# Designing an antibody Fv against an Rv3369-family enzyme

How does a protein grip a surface that mixes charge with grease? Exposed carboxylates are well solvated, so a binder that covers them must replace the water they lose, while neighboring prolines, valines and leucines call for a close nonpolar fit. Our target, a PPOX class probable F420-dependent enzyme of the Rv3369 family from Actinomycetes, presents this problem along its loops, strands and helices.

Target sequence: MVTFEQTAQFRRRIADTIVWLTTVTSTGKPAPKPVWFVFDGESFLIFSEPGALKMKHIDANPNVALHFNIAPDGEDVLVVSGTAEVVPDVLPSTAPGYLDKYEAHYPRIGHDRDSVDATYSAAIRVTPTRSWGF

Starting Fv: VH: QVQLVQSGAEVKKPGSSVKVSCKAFGGTFSNIAFSWVRQAPGQGLEWMGRIIVIKGVTNYAQKFQGRVTLIADKSTNTAYMELSSLRSEDTAVYYCAGRPILTPRWSRGIWGQGTMVTVSS VL: DIQMTQSPSSLSASVGDRVTITCRASQGVVKALAWYQQKPEKAPKSLIYAASTLDSGVPSRFSGSGSGTDFTLTISSLQPEDFATYYCQQLLYLPRTFGGGTKVEIK

Structure prediction before any mutation:
Amino acid sequence: MVTFEQTAQFRRRIADTIVWLTTVTSTGKPAPKPVWFVFDGESFLIFSEPGALKMKHIDANPNVALHFNIAPDGEDVLVVSGTAEVVPDVLPSTAPGYLDKYEAHYPRIGHDRDSVDATYSAAIRVTPTRSWGF
Amino acid sequence: QVQLVQSGAEVKKPGSSVKVSCKAFGGTFSNIAFSWVRQAPGQGLEWMGRIIVIKGVTNYAQKFQGRVTLIADKSTNTAYMELSSLRSEDTAVYYCAGRPILTPRWSRGIWGQGTMVTVSS
Amino acid sequence: DIQMTQSPSSLSASVGDRVTITCRASQGVVKALAWYQQKPEKAPKSLIYAASTLDSGVPSRFSGSGSGTDFTLTISSLQPEDFATYYCQQLLYLPRTFGGGTKVEIK
């Protein structure tokens, strides 16, 4: 892992549909989950139900990792580590780029703009600190 | 550094409406979430609702749903709270509190000075 | 709605005393908890956000702790300017409910 930089690879990968958010459980175990995300130029924004397990994990241990799916040939590897915090007053509909990226998918998951905002009302901000990739 | 300045005190009759303004100076108005909080004489703080300026998204406490309307006017950098069908128990100081959003860390709220609204016959 | 139960509702203390105020949420709010100070006839002033982070300009005698449902505001050595009413507020759920307040009075 080296100090995080917004490389050309990174800038390309922020267009991906999902990233894998790994949190640490209360017993120190890794818990990876696929999540939707946007990057606002400084940090990632990820939205969760307020009662989800990832919320409790981050509360107890803010250290997280984000990794992207690799290419079929095992190339295009990118892992980012950072710290997570819950931030108020940030919603999927108000986060820059979130609607552009995901709103077309809302009907498929049984949601609309209002119901996504109401359900995934907890914003998680991940500040990247280190990364690794090829 | 954001500063919030509210409109002056108002005396209203029961059944009427009041519209309290909250003008923001400094900062970027579109990046603010405004909460409205009231405090009846001798009482605690009561959260009424929130507006997130950038998209005009509002949420209201159930107690005020249907009577309160929150507005943000980007052209004047002013947030408004309108409360209708006033009753004597709506007598309170009304505060706006602004929080810059979309920052790397939690930002604290900046409070307006308060607006006294008195509802009497 | 999340109920925020603040204790005590009032207390008397002397300058130099250690003061502890508690706030309990009816369900977990992680660290989405703020503390405010309010003096008579003044707007509230932010003291602490994210349960334990002091706002800029807040004296180091103030500290916050807790997570989930149980939170504490501590004033390590009470000063004359600290006689005020203190409120907690949860910021995870809507409505953003406040505690009932704790009035700190001179003994």

All structures and outcomes here are computed, with each change judged from a predicted interface rather than a measurement. Numbering is sequential along each chain. Antibody residues carry the prefix VH or VL, and unprefixed residues belong to the target.

In the starting model, the loop residue Asp89 forms salt bridges with VH Arg50, VH Arg99 and VL Arg96. CDR-H2 lies against Leu91 and Thr94, CDR-H3 reaches Val86 through Pro88 as well as Pro96, CDR-L1 meets Asp59, and CDR-L3 covers Pro50. Each mutant is compared with the baseline, the best design so far.

## VH Arg99Tyr/VH Pro104His

This mutant is expected to be a much weaker binder. In CDR-H3, VH Tyr99 still lies against Pro88 and hydrogen-bonds to Asp89, but the salt bridge is gone. VH His104 touches Glu42 as the proline did. A neutral hydroxyl may be a poor substitute for a positive charge here, although losing proline's backbone restraint could also matter.

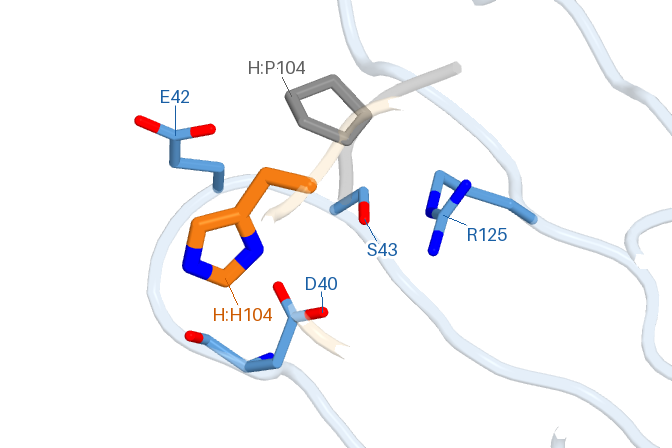
VH Pro104His near Asp40, Glu42 and Arg125, with the old side chain gray, the new one orange and target residues blue. In every panel, a dashed line is a polar contact in that particular model; the text goes by what most predictions agree on, which may be fewer bonds.

## VH Leu102Gln/VL Lys31His

The calculation disfavors this pair. Polar VH Gln102 gives up the leucine's contact with Pro96. In CDR-L1, the lysine's salt bridge and hydrogen bonds to Asp59 disappear, and the shorter VL His31 instead rests on Val86 and hydrogen-bonds to its backbone. Either loss could be responsible, and the starting design remains the baseline.

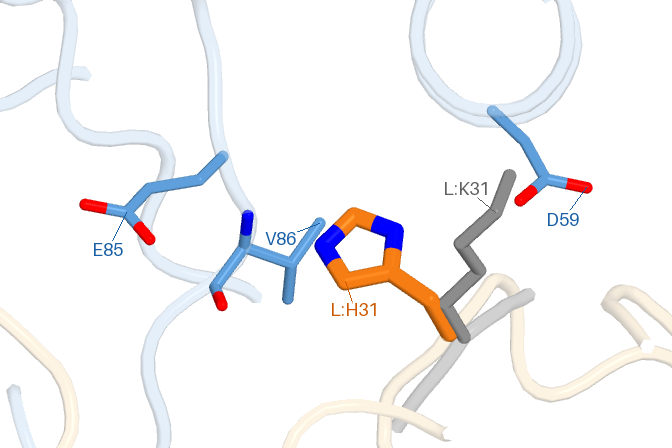
VL Lys31His with Asp59, Glu85 and Val86.

## VH Ile101Val/VL Arg96His

Together these changes are predicted to boost binding, and the mutant becomes the baseline. VH Val101, one carbon smaller than isoleucine, still sits against Asp89. In CDR-L3, VL His96 only grazes that aspartate, so a salt bridge is lost. The contacts do not explain the gain, though Asp89 may already have enough positive partners in VH.

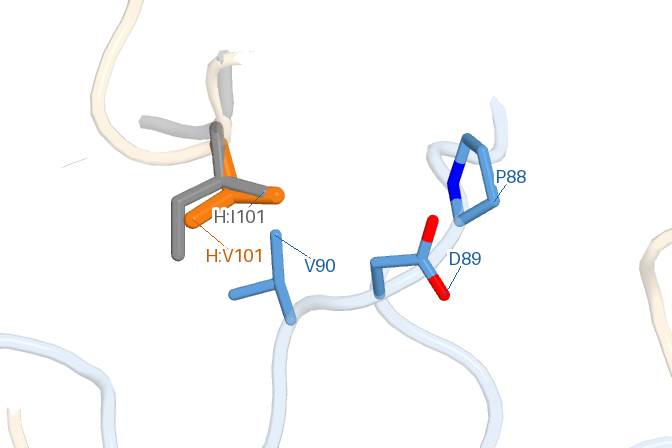
VH Ile101Val beside Pro88, Asp89 and Val90.

## VH Gly56Asp/VH Arg105Gly

This mutant scores above the baseline and replaces it. VH position 56, in CDR-H2, has no lasting target contact before or after. VH Arg105 only brushes Glu85 and Arg125, and the glycine stays marginally near Glu85. Next door, VH Trp106 picks up contact with Val87. Glycine may let the tryptophan settle, or removing a positive charge near Arg125 may help.

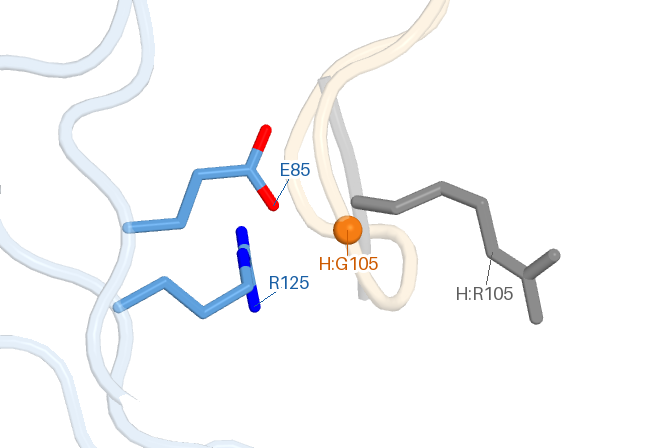
VH Arg105Gly near Glu85 and Arg125.

## VH Ile54Ala/VH Lys55Gly/VL Ala32Val

The trio is favored by the calculation and is carried forward as the baseline. Shrinking the two CDR-H2 side chains leaves them only faintly touching Thr94, where both previously rested. VL Ala32 makes no stable contact, whereas valine reaches Val86 and Pro88. This new nonpolar packing is a plausible source of the gain, but it is not tested alone.

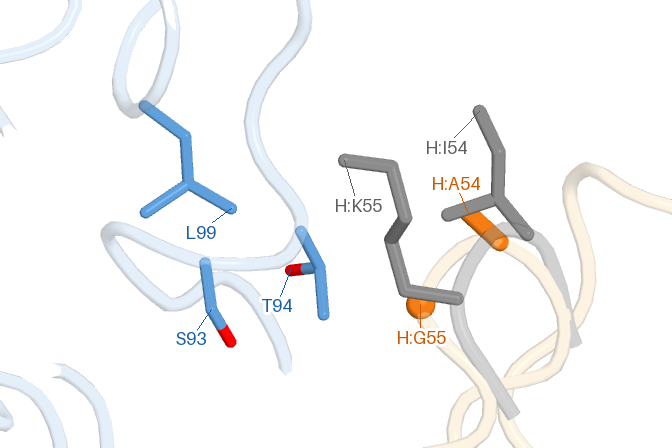
VH Ile54Ala/VH Lys55Gly near Ser93 and Thr94.

## VH Gly55Thr/VH Trp106Glu/VL Leu92Val

These changes are predicted to diminish binding sharply. VH Thr55 restores contact with Thr94, and VL Val92 keeps the leucine's contact with Pro50. VH Glu106, however, abandons Val87 and Pro88, a nonpolar patch better suited to an indole ring than a carboxylate. Elsewhere, VH Pro104 gains Glu42 and VH Ile52 loses Asp89. Removing the tryptophan is the most visible cost, though perhaps not the only one.

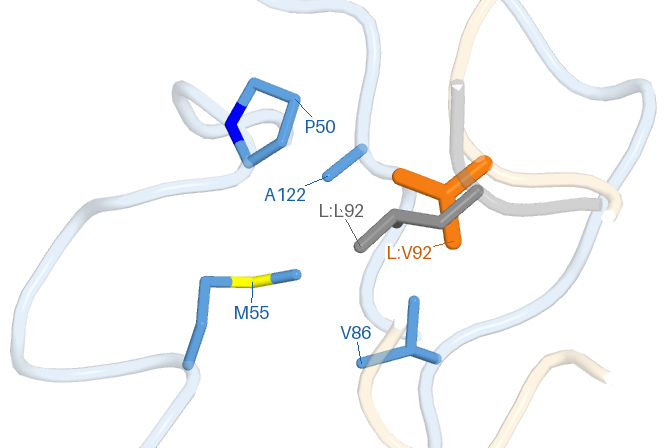
VL Leu92Val among Pro50, Met55, Val86 and Ala122.

## VH Thr103Asp/VH Gly105Asp/VL Leu92Asn

This mutant scores far below the baseline. VH position 103 stays at the fringe of Arg125, and VH position 105 stays out of contact. VL Asn92 exchanges firm packing on Pro50 for glancing contacts with Pro50, Met55, Val86 and Ala122. The hydrogen bond to Asp59 passes from VL Ser67 to the backbone of VL Gly68. An amide probably suits this greasy neighborhood poorly, and the new aspartates may be repelled by the acidic surface.

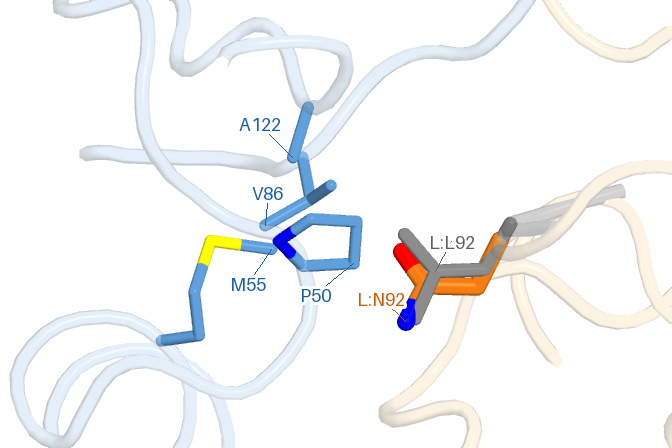
VL Leu92Asn with Pro50, Met55, Val86 and Ala122.

## VH Ile52Val/VL Leu92Asp

A much weaker binder is expected from this pair. In the baseline, VH Ile52 spans Asp89, Leu91 and Thr94 from CDR-H2, while VL Leu92 covers Pro50. The mutant yields no reliable binding geometry, so its contacts cannot be read. Burying a charge against Pro50 would be costly, but the shorter valine may contribute too.

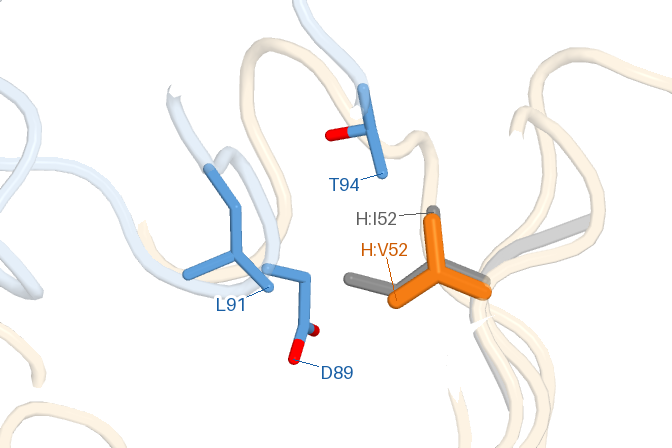
VH Ile52Val laid onto the baseline's pose, beside Asp89, Leu91 and Thr94.

## VH Ile52Pro/VH Leu102Met

This combination is predicted to be harmful. VH Met102 preserves the nonpolar contact with Pro96. VH Pro52 keeps Thr94 but loses Asp89 and Leu91, and VH Val57 slips off Thr94. The proline ring probably lacks isoleucine's reach and may reshape CDR-H2.

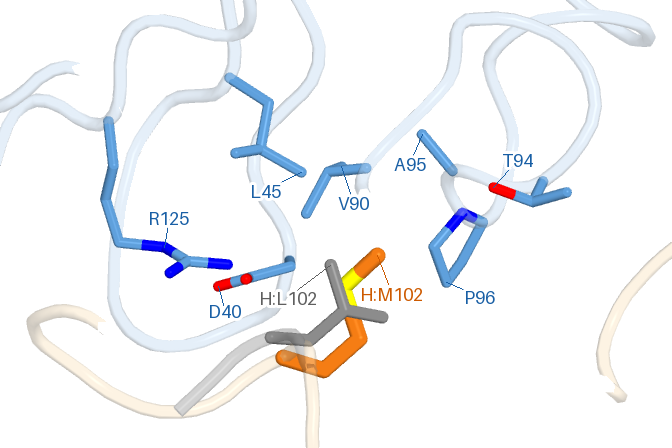
VH Leu102Met near Leu45, Val90 and Pro96.

## VH Gly55Glu/VL Leu92Ile

The calculation strongly disfavors this mutant, and the Fv shifts on the target. VH position 55 moves from the edge of Thr94 to lie against Ala52, while VL Ile92 leaves Pro50 and just skims Ser115. VH Val57 loses Leu91, and VL Val30 loses Met55 and Val86. The added charge or isoleucine's branching near the backbone might unsettle the original fit.

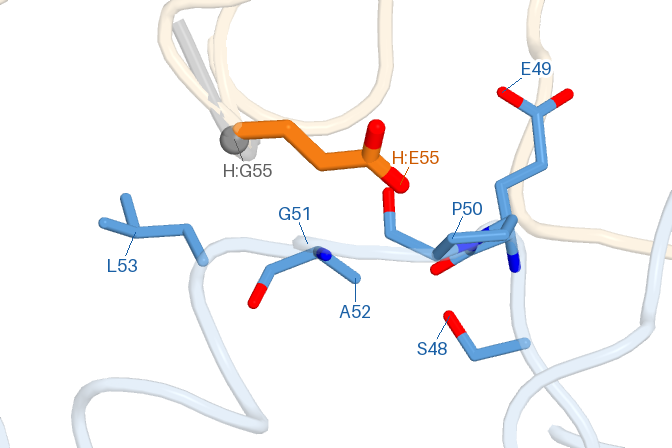
VH Gly55Glu near Pro50, Gly51 and Ala52, with the old binder laid onto the new pose.

## VH Gly55Asn/VH Val101Trp/VL Tyr93Leu

The mutant scores below the baseline. VH Asn55 adds a hydrogen bond to the backbone of Ser93, and the backbone of VH Gly105 adds one to Arg125. VL Leu93 keeps the tyrosine's contact with Pro50. Bulky VH Trp101 leaves Asp89 for Val90 and Pro96, apparently displacing VH Leu102 from Pro96, and VH Val57 loses Leu91. New contacts need not repay the packing they disturb.

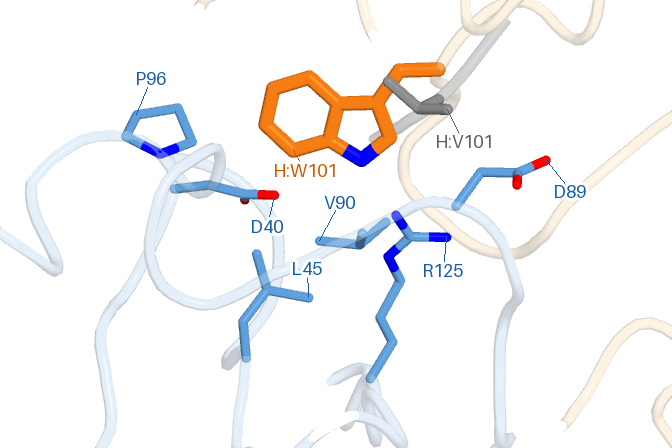
VH Val101Trp among Asp89, Val90 and Pro96.

## VH Arg50Tyr/VH Ile52Asn/VH Gly55Ser

This reworking of CDR-H2 is predicted to be very harmful. VH Tyr50 loses the salt bridge and hardly reaches Asp89 or Leu91. VH Asn52 retains only Thr94, and VH Ser55 merely brushes Ser93 and Thr94. VH Ala33 also loses Asp89, and VH Val57 loses Leu91. Both charge pairing and nonpolar cover erode, so their costs cannot be separated.

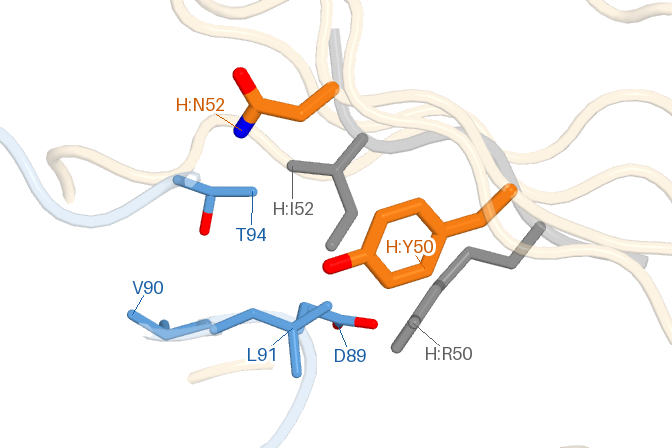
VH Arg50Tyr/VH Ile52Asn facing Asp89, Leu91 and Thr94.

## VH Ile52Thr/VL Tyr93Phe

Binding is predicted to diminish greatly. VL Phe93 lacks the hydroxyl but still covers Pro50. VH Thr52, like proline and asparagine before it, holds Thr94 while losing Asp89 and Leu91. The recurring pattern suggests that isoleucine's nonpolar length matters, although the tyrosine hydroxyl may also play a part.

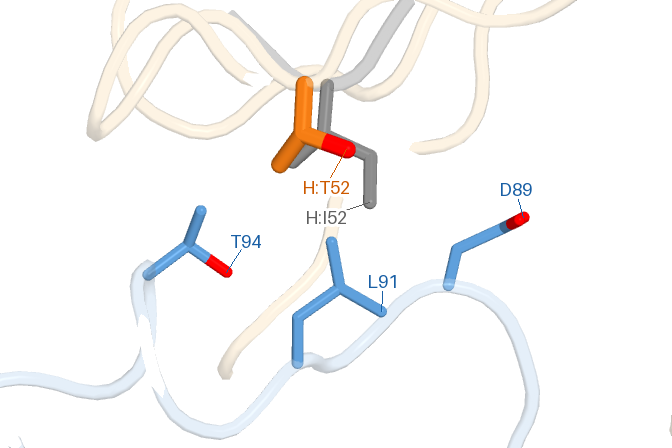
VH Ile52Thr beside Asp89, Leu91 and Thr94.

## VH Arg50Tyr/VH Arg99Lys

This mutant is expected to be a far weaker binder. VH Tyr50 lies against Asp89 without neutralizing it, and VH Val57 loses Leu91. VH Lys99 keeps a positive charge yet scarcely reaches the aspartate, so neither position forms its salt bridge. Arginine's length and broad guanidinium group seem to matter beyond charge alone.

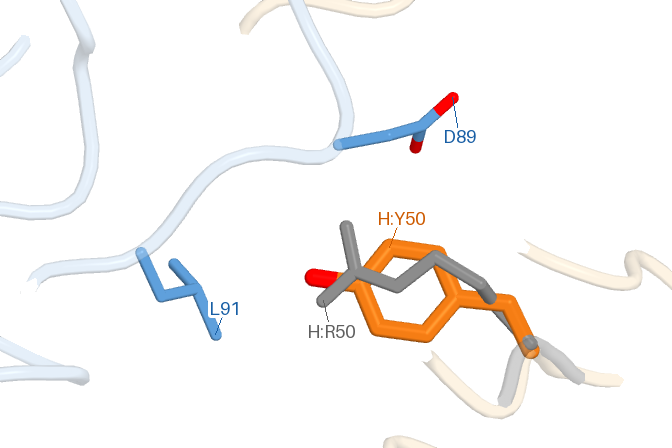
VH Arg50Tyr next to Asp89 and Leu91.

## VH Ala33Tyr/VH Arg99His

The pair scores far below the baseline. In CDR-H1, VH Tyr33 contacts Asp89 as alanine did, but VH His99 loses the salt bridge and all stable contact. Histidine is short and mostly neutral, which probably leaves the carboxylate less well compensated. Crowding by the tyrosine is also possible.

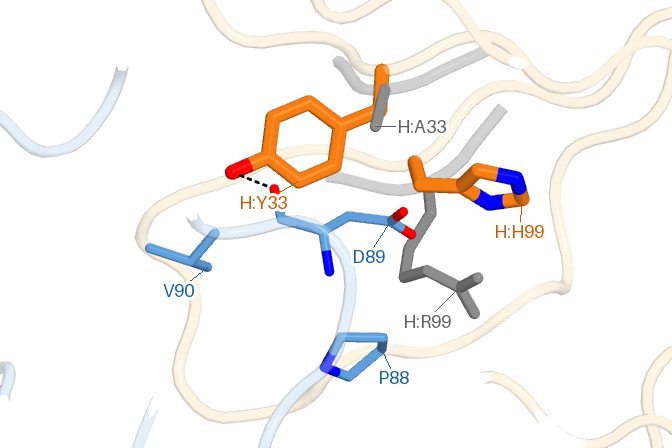
VH Ala33Tyr/VH Arg99His around Pro88, Asp89 and Val90.

## The resulting design

The best design overall carries VH Ile54Ala/Lys55Gly/Gly56Asp/Ile101Val/Arg105Gly and VL Ala32Val/Arg96His. It is expected to be a much stronger binder than the starting Fv, and its interface is modelled with confidence.

Final Fv: VH: QVQLVQSGAEVKKPGSSVKVSCKAFGGTFSNIAFSWVRQAPGQGLEWMGRIIVAGDVTNYAQKFQGRVTLIADKSTNTAYMELSSLRSEDTAVYYCAGRPVLTPGWSRGIWGQGTMVTVSS VL: DIQMTQSPSSLSASVGDRVTITCRASQGVVKVLAWYQQKPEKAPKSLIYAASTLDSGVPSRFSGSGSGTDFTLTISSLQPEDFATYYCQQLLYLPHTFGGGTKVEIK

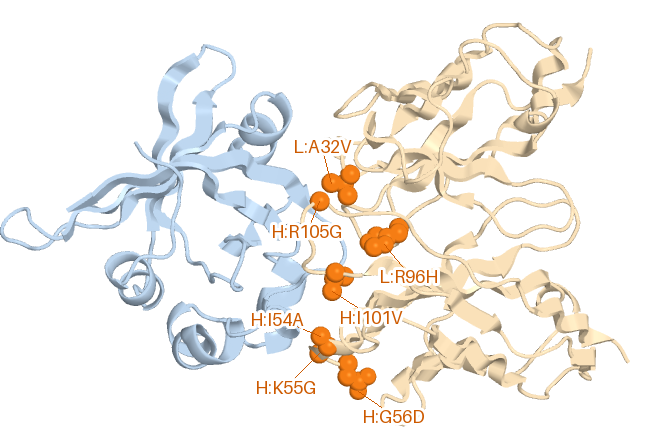
The final complex, with the target pale blue, the Fv pale orange and side chains that differ from the start as orange spheres.

## What this target wants

Because every mutant combines changes, these preferences are inferences. The predictions favor arginines at VH 50 and VH 99 paired with Asp89, with small VH Ala33 and VH Val101 alongside. The arginine at VL 96 appears dispensable. At Asp59, they favor keeping VL Lys31, supported by a hydrogen bond from the framework residue VL Ser67.

Around these charges, the predictions favor closely fitted nonpolar side chains: VH Ile52 and VH Val57 on Leu91 and Thr94, VH Leu102 on Pro96, and VH Trp106 on Val87 and Pro88. VL Val30 covers Met55 and Val86, VL Val32 covers Val86 and Pro88, and VL Leu91 adds to the packing on Pro88. VL Leu92 and VL Tyr93 lie over Pro50. Small residues are compatible with the periphery at VH 54, 55 and 105.

The calculations argue against replacing either arginine that pairs with Asp89, putting polar groups on the nonpolar patches, or adding bulk at VH 101. Even conservative swaps at VH 52 and VL 92 deserve caution, since every mutant altering either position scores below its baseline.